Engineer: The target is a bacterial chorismate mutase: MLVRGIRGATTAEANTREAILDATRELFAALIEANNIDHELVASVIFSTSPDLNAEFPAVAAREAGWTDVALMCGHEMGVPGSLQRCVRILIYVNTDLRLSELKHIYLRGAQVLRPDLVPGAASTPPSDAPPSTGAGSTSSTAT

The starting minibinder is: QSPRSRRWKRKFRAILKIVARKRRARARRRAREARRGSGGTPEELAADAKEEAENNAELQKVIQ

Structure prediction before any mutation:
């Protein structure tokens, strides 16, 4: 077995306890289901939020699920101007035999803009009308 | 897979279903507000509150 990192991101509807927890519950459950994660093999879970989300610790969602014996940490993400707002990110460190290509990274709601290459049916080419002398098109850069 | 792992998988599937239902209900309410310029009649607002309370109660049962 090796240690692997499994990533995910989503957005909360507002900076409220209930909105943050609903978004985190959905993302956390999706990561567990997609990767068939066994709680006993988890080394740690790291949660981050964009700085505009501070009404509750997203790790509460994991504790609610009974993950009270797993190391959990919450922090704010880098506050880079123009970065995705109301964003919740999860990084799960897990002992597994899965290879890197087999890991299912999960991007939900507004966070799908971070990994447009993971959206089903997505085109492999950039927008054709993006001019060479102007700023970015409609897609944002990929993030972890 | 251990029995504990199977139990948590069922729990997580239930969480996903309930959260999706809550999101769909809020989206319907926002669409109604956008079309009509208001949140609804007193009867509609009471039904919305009851639906939200029922979903939250179901979620708490699954979490516990």
């Amino acid at each position: 077995m090796l240690v692997r990192g499994i990533r995910g991101a989503t957005t909360a509807e507002a900076n409220t306890r209930e909105a943050i927890l609903d978004a985190t519950r959905e993302l956390f459950a999706a990561l567990i289901e997609a990767n068939n994660i066994d709680h006993e093999l988890v080394a740690s879970v790291i949660f981050s939020t964009s700085p505009d989300l501070n009404a509750e610790f997203p790790a509460v969602a994991a504790r609610e699920a009974g993950w009270t014996d797993v190391a959990l940490m919450c922090g704010h993400e880098m506050g880079v101007p123009g970065s995705l707002q109301r964003c919740v990110r999860i990084l799960i460190y897990v002992n597994t035999d899965l290879r890197l290509s087999e890991l299912k990274h999960i991007y939900l709601r507004g966070a799908q803009v971070l990994r447009p290459d993971l959206v089903p049916g997505a085109a492999s080419t950039p927008p054709s009308d993006a001019p060479p002398s102007t700023g970015a098109g409609s897609t944002s850069s990929t993030a972890t | 897979q251990s029995p504990r792992s199977r139990r948590w998988k069922r729990k997580f599937r239930a969480i996903l279903k309930i959260v999706a239902r809550k999101r769909r209900a809020r989206a319907r309410r926002r669409a109604r507000e956008a079309r009509r310029g208001s949140g609804g009649t007193p009867e509609e607002l009471a039904a919305d509150a009851k639906e939200e309370a029922e979903n939250n109660a179901e979620l708490q049962k699954v979490i516990q």

Analyst: All structures here are computed, and changes in binding reflect how a prediction model scores each interface, not measurements.

Engineer: The first design combines V19D and R26I. On the binder's first helix, Val19 rests against target Glu26, and Arg26 forms a salt bridge with target Glu13.

Analyst: It is far inferior to the start by the score, with no reliable pose. Placing an acid near a glutamate while removing a salt bridge could explain this.

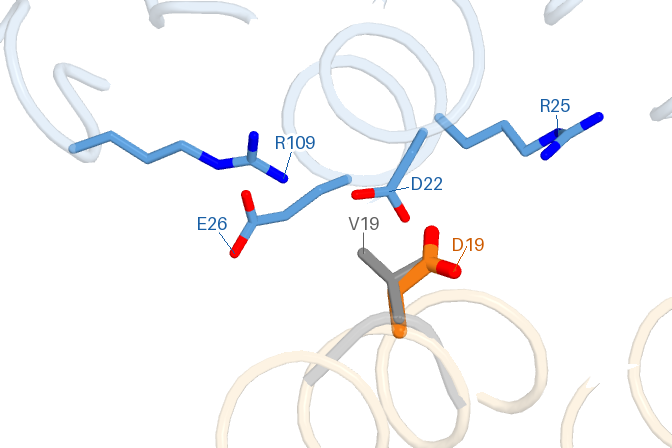
V19D near target Asp22, Arg25 and Glu26, with the old side chain gray, the new one orange and target residues blue. Only one of the repeated predictions is pictured each time, with dashes for its possible hydrogen bonds; some don't hold up in repeat predictions, and the text doesn't count them.

Engineer: What about W8Y with I15V? Trp8 lies against target His39, and Ile15 against target Arg25.

Analyst: Again far inferior by the score. The binder's placement is uncertain; both side chains shrink and may lose packing, but their effects can't be separated.

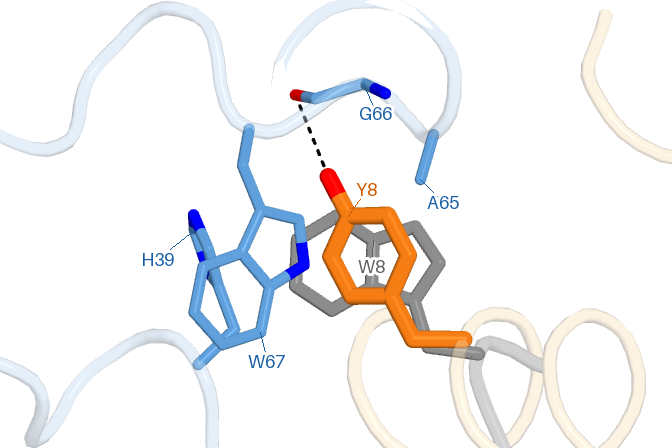
W8Y near target His39, Gly66 and Trp67.

Engineer: And R26V with I63M? Arg26 pairs with target Glu13, while Ile63, on the second helix, touches target Glu64.

Analyst: The score rates it inferior. Without a dependable pose, the lost charge is only a suspect.

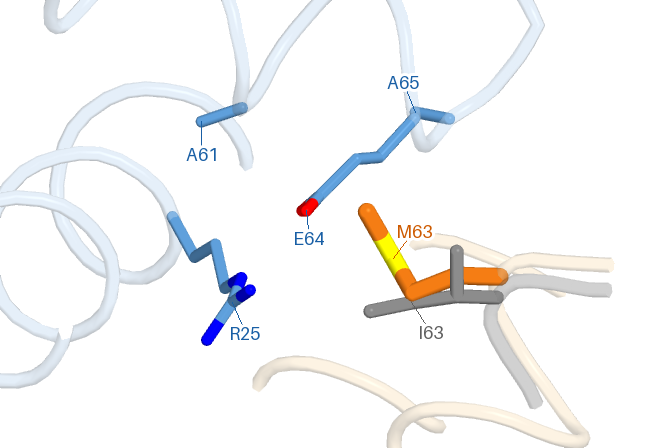
I63M near target Arg25, Glu64 and Ala65.

Engineer: Suppose R26N alone alters that Glu13 partner.

Analyst: That is inferior too. Asn26 hydrogen-bonds to target Glu13, but a neutral amide probably can't replace the attraction between opposite charges.

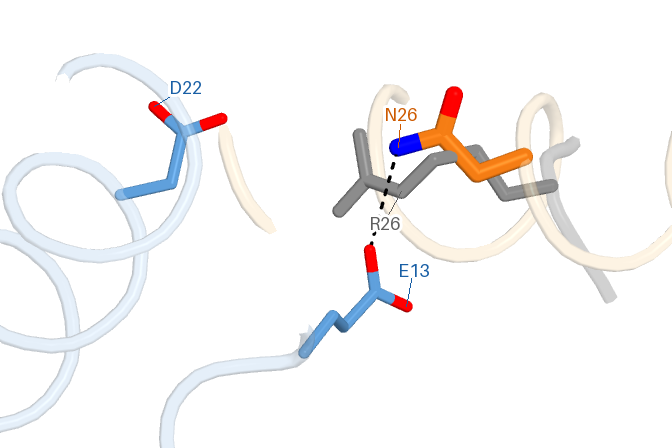
R26N near target Glu13 and Asp22.

Engineer: How does F12I fare? Phe12 sits in a hydrophobic patch formed by target Phe28, Ala29, Ile32, Ala65 and Trp67.

Analyst: By the score it is inferior to the start. No convincing pose emerges; perhaps isoleucine fills the patch less well in this setting.

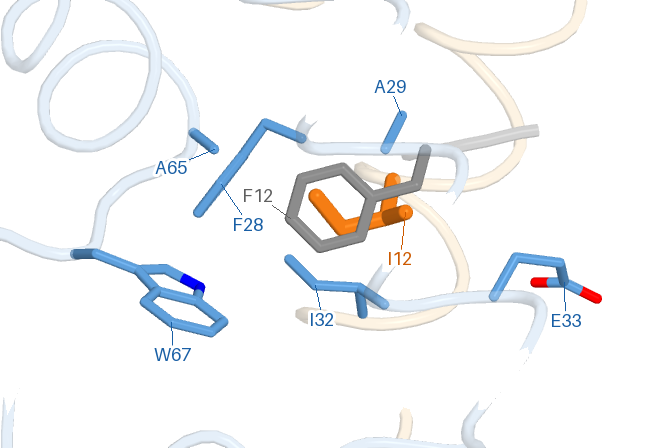
F12I near target Phe28, Ile32, Ala65 and Trp67.

Engineer: What if W8I replaces the ring lying against target His39?

Analyst: This is superior by the score and becomes the best design so far. Ile8 keeps His39 and adds target Gly66, while binder Leu16 reaches target Glu33. A compact, branched hydrophobe may fit these loops more closely than a ring.

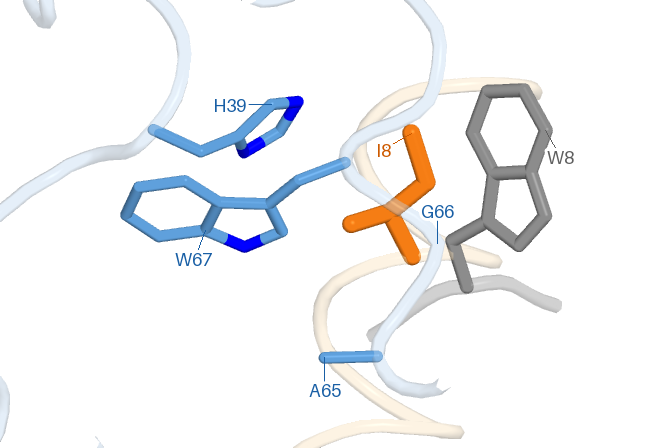
W8I near target His39 and Gly66, with the old binder overlaid on the new pose.

Engineer: Building on that, how about K9L? Lys9 now forms a salt bridge with target Asp38.

Analyst: It comes out inferior. Leu9 finds no lasting partner, so the bridge seems to be lost without compensation.

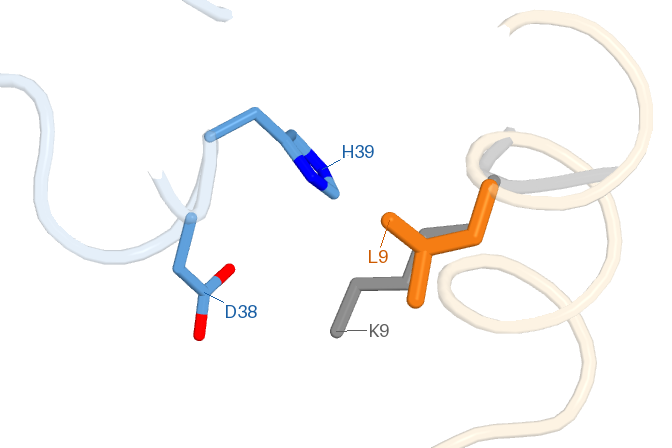
K9L near target Asp38 and His39.

Engineer: Consider I8S with R26I. Ile8 touches target His39 and Gly66; Arg26 pairs with target Glu13 and lies against the like-charged target Arg109.

Analyst: The score puts this far below the best design so far. Neither new residue holds a contact, and the binder shifts, losing packing at its Ile15, Val19 and Arg23 despite some new polar contacts. Two anchors have probably gone at once.

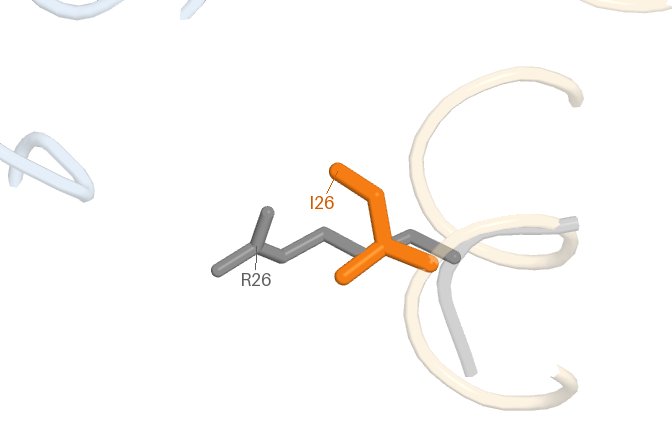
R26I, with the old binder overlaid on the new pose and no target residue close enough to draw.

Engineer: And L16Y with I63N? Leu16 contacts target Ala29 and Glu33, and Ile63 contacts target Glu64.

Analyst: Far inferior by the score, and no trustworthy pose forms. Tyrosine may crowd the target helix, or asparagine may give up useful packing.

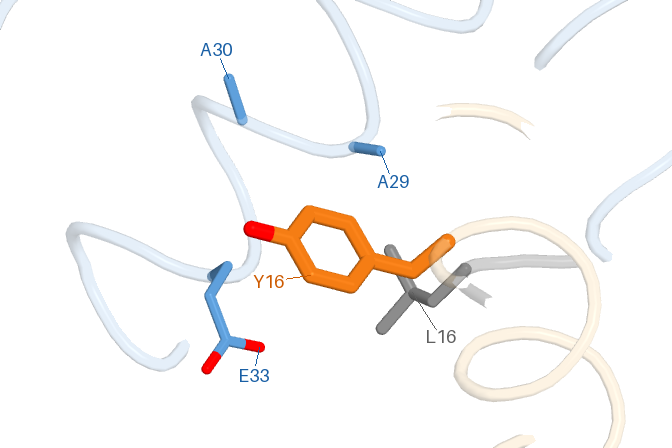
L16Y near target Ala29, Ala30 and Glu33.

Engineer: What does R26I do alone, at the residue beside target Glu13 and Arg109?

Analyst: It is inferior. Ile26 makes no stable contact, and binder Val19 leaves target Arg25. As with asparagine, the missing charge is the likely cause. The drop is smaller than with I8S included, suggesting that Ile8 matters too.

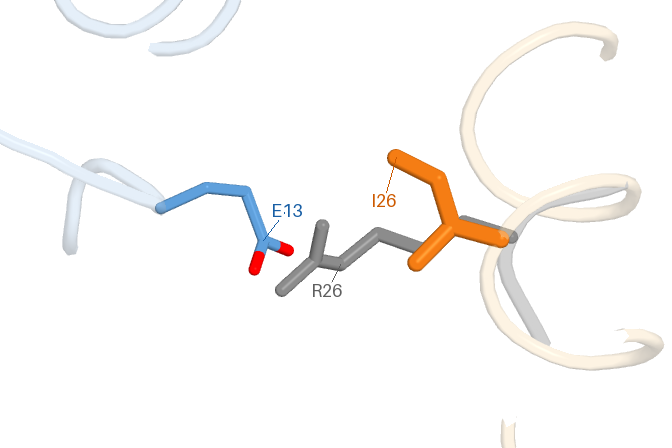
R26I near target Glu13, with the old binder overlaid on the new pose.

Engineer: Now K9L and F12I together? Lys9 bridges to target Asp38, and Phe12 nestles against target Phe28, Ile32 and Ala65.

Analyst: The pair is superior by the score, giving a new best design so far. Ile12 contacts target Ala29, Ile32 and Ala65, while Leu9 grazes target Ile32 and Ile37. Binder Ser5 now hydrogen-bonds to Asp38, and binder Arg4 and Lys11 gain packing, though Lys22 loses its bridge to target Asp22. Each mutation was inferior alone, F12I while Trp8 was still present, so the gain may depend on neighbors settling together.

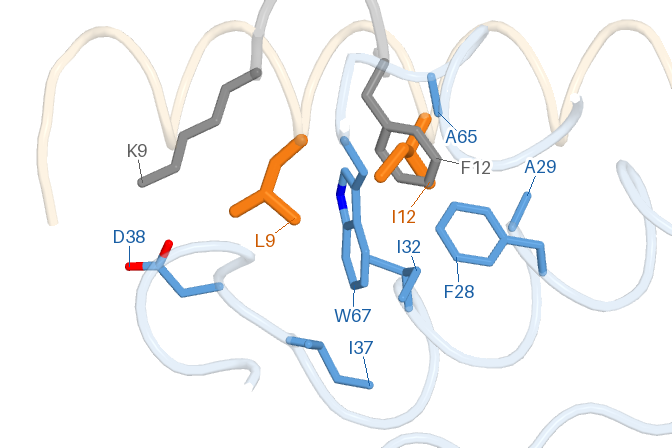
F12I and K9L near target Phe28, Ile32, Ile37, Asp38 and Ala65.

Engineer: From there, what about L16A? Leu16 covers target Ala29, Ala30 and Glu33.

Analyst: The score finds it superior, so it carries forward. Ala16 only brushes Ala29, but binder Ile12, Ile15 and Val19 gain target Phe28, Arg25 and Asp22 respectively. Some packing is lost elsewhere, including binder Leu59 against Arg25. A small side chain probably lets the helix seat better.

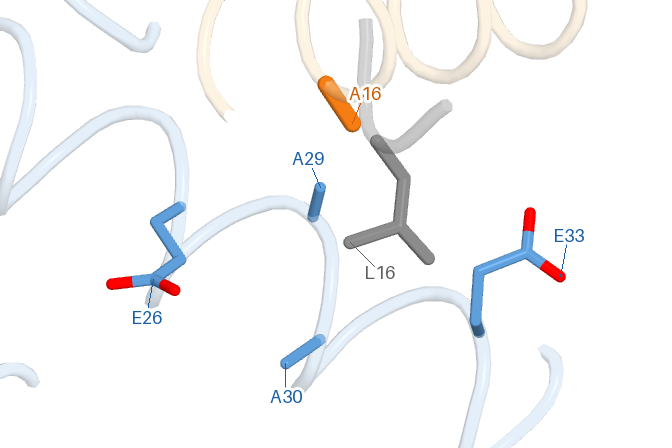
L16A near target Ala29, Ala30 and Glu33.

Engineer: Take R4L with R23G. Arg4 hydrogen-bonds to target His39 and bridges to target Glu40 and Asp69; Arg23 lies against target Arg109.

Analyst: The score is about level, so neither is kept. Leu4 rests on His39 and Gly23 has no steady partner. Relieved repulsion might offset the lost bridges, or neither position may matter much.

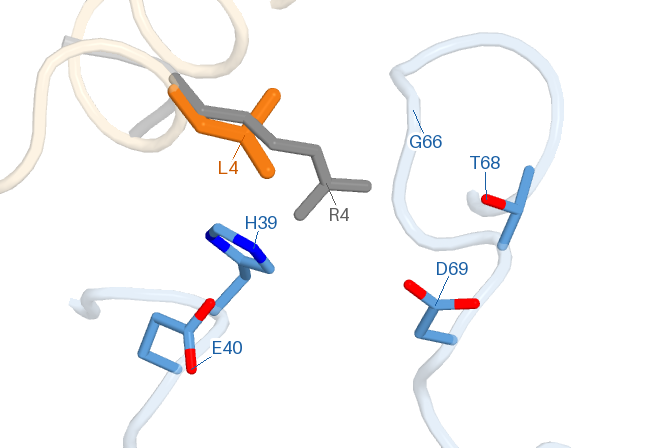
R4L near target His39, Glu40 and Asp69.

Engineer: And R23H alone, at that contact with target Arg109?

Analyst: Essentially unchanged, and the arginine stays. His23 skims target Glu13 and Arg109, and binder Leu59 regains target Arg25. The like-charge contact appears to cost little.

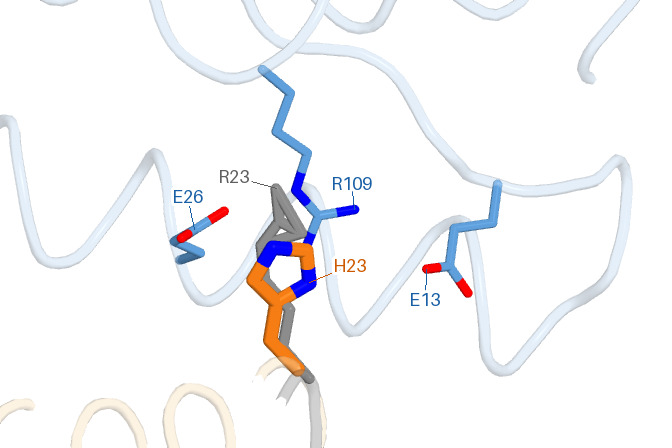
R23H near target Glu13, Glu26 and Arg109.

Engineer: What happens with I15Y? Ile15 sits against target Arg25 and Ala65.

Analyst: By the score, it is far inferior. Tyr15 keeps both contacts and hydrogen-bonds to the backbone of target Ala61, while binder Lys11 loses its bond to the backbone of target Glu64. The ring may be too bulky, though the contacts don't explain so large a drop.

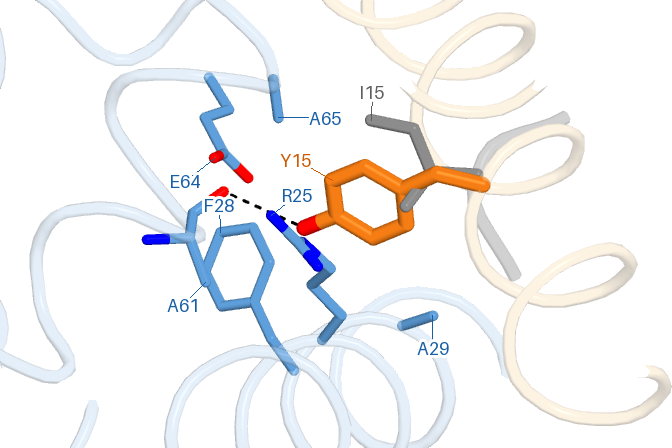
I15Y near target Arg25, Ala61, Glu64 and Ala65.

Engineer: How about S5I with L9I? Ser5 hydrogen-bonds to target Asp38, and Leu9 lightly touches target Ile32 and Glu33.

Analyst: That design is far inferior by the score. Ile5 leans on target Glu40, and Ile9 has no consistent contact. Binder Val19 and Leu59 gain packing, but Ile8 loses target Gly66 and Ile12 loses target Phe28. Either mutation could be unseating this end of the helix.

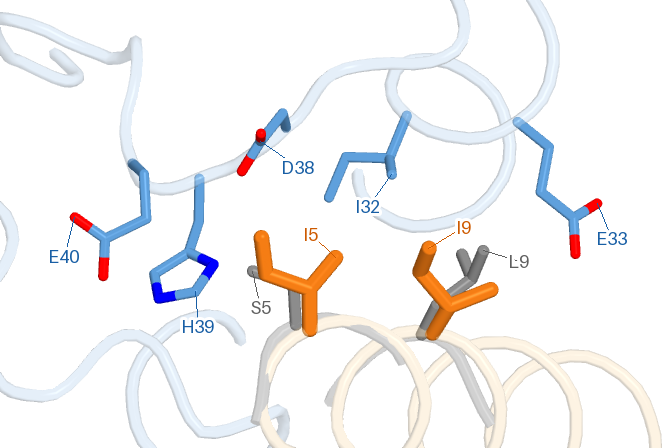
S5I and L9I near target Ile32, Glu33, Asp38 and Glu40.

Engineer: Which design is best overall?

Analyst: The one carrying W8I, K9L, F12I and L16A, which is far superior to the start by the score and has a confidently predicted interface: QSPRSRRILRKIRAIAKIVARKRRARARRRAREARRGSGGTPEELAADAKEEAENNAELQKVIQ

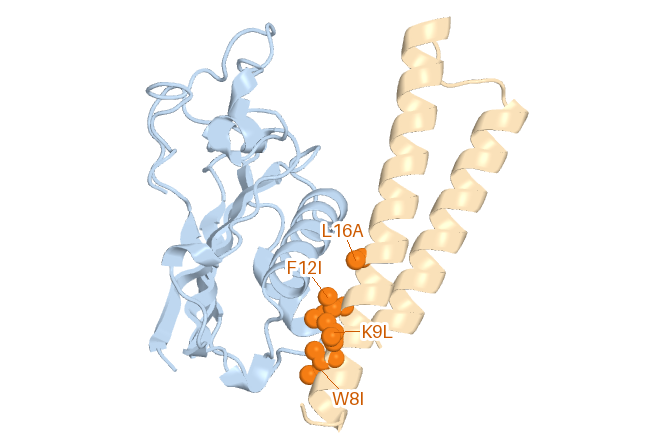
The final complex, with the target pale blue, the binder pale orange and side chains that differ from the start as orange spheres.

Engineer: So what does this target want from a binder?

Analyst: The predictions favor a helix with compact hydrophobes along one face: Ile8 against target His39 and Gly66, Ile12 in the patch of target Phe28, Ala29, Ile32 and Ala65, and Ile15 and Val19 against target Arg25. Position 16 does best small, and Leu9 is favored only alongside Ile12.

Around that core, they favor positive charges facing the target's acids. Binder Arg26 has the clearest support and, like Lys22, ends up paired with target Glu18 and Asp22. Binder Arg13 and Arg30 pair with target Glu33 and Glu13, though neither was varied. Ser5 supplies a hydrogen bond to target Asp38, while position 23 looks tolerant.

They disfavor a neutral residue at 26 and tyrosine at 15. Aspartate at 19, serine or tyrosine at 8, tyrosine at 16 and isoleucine at 5 or 9 also look risky, although each appears only alongside another mutation.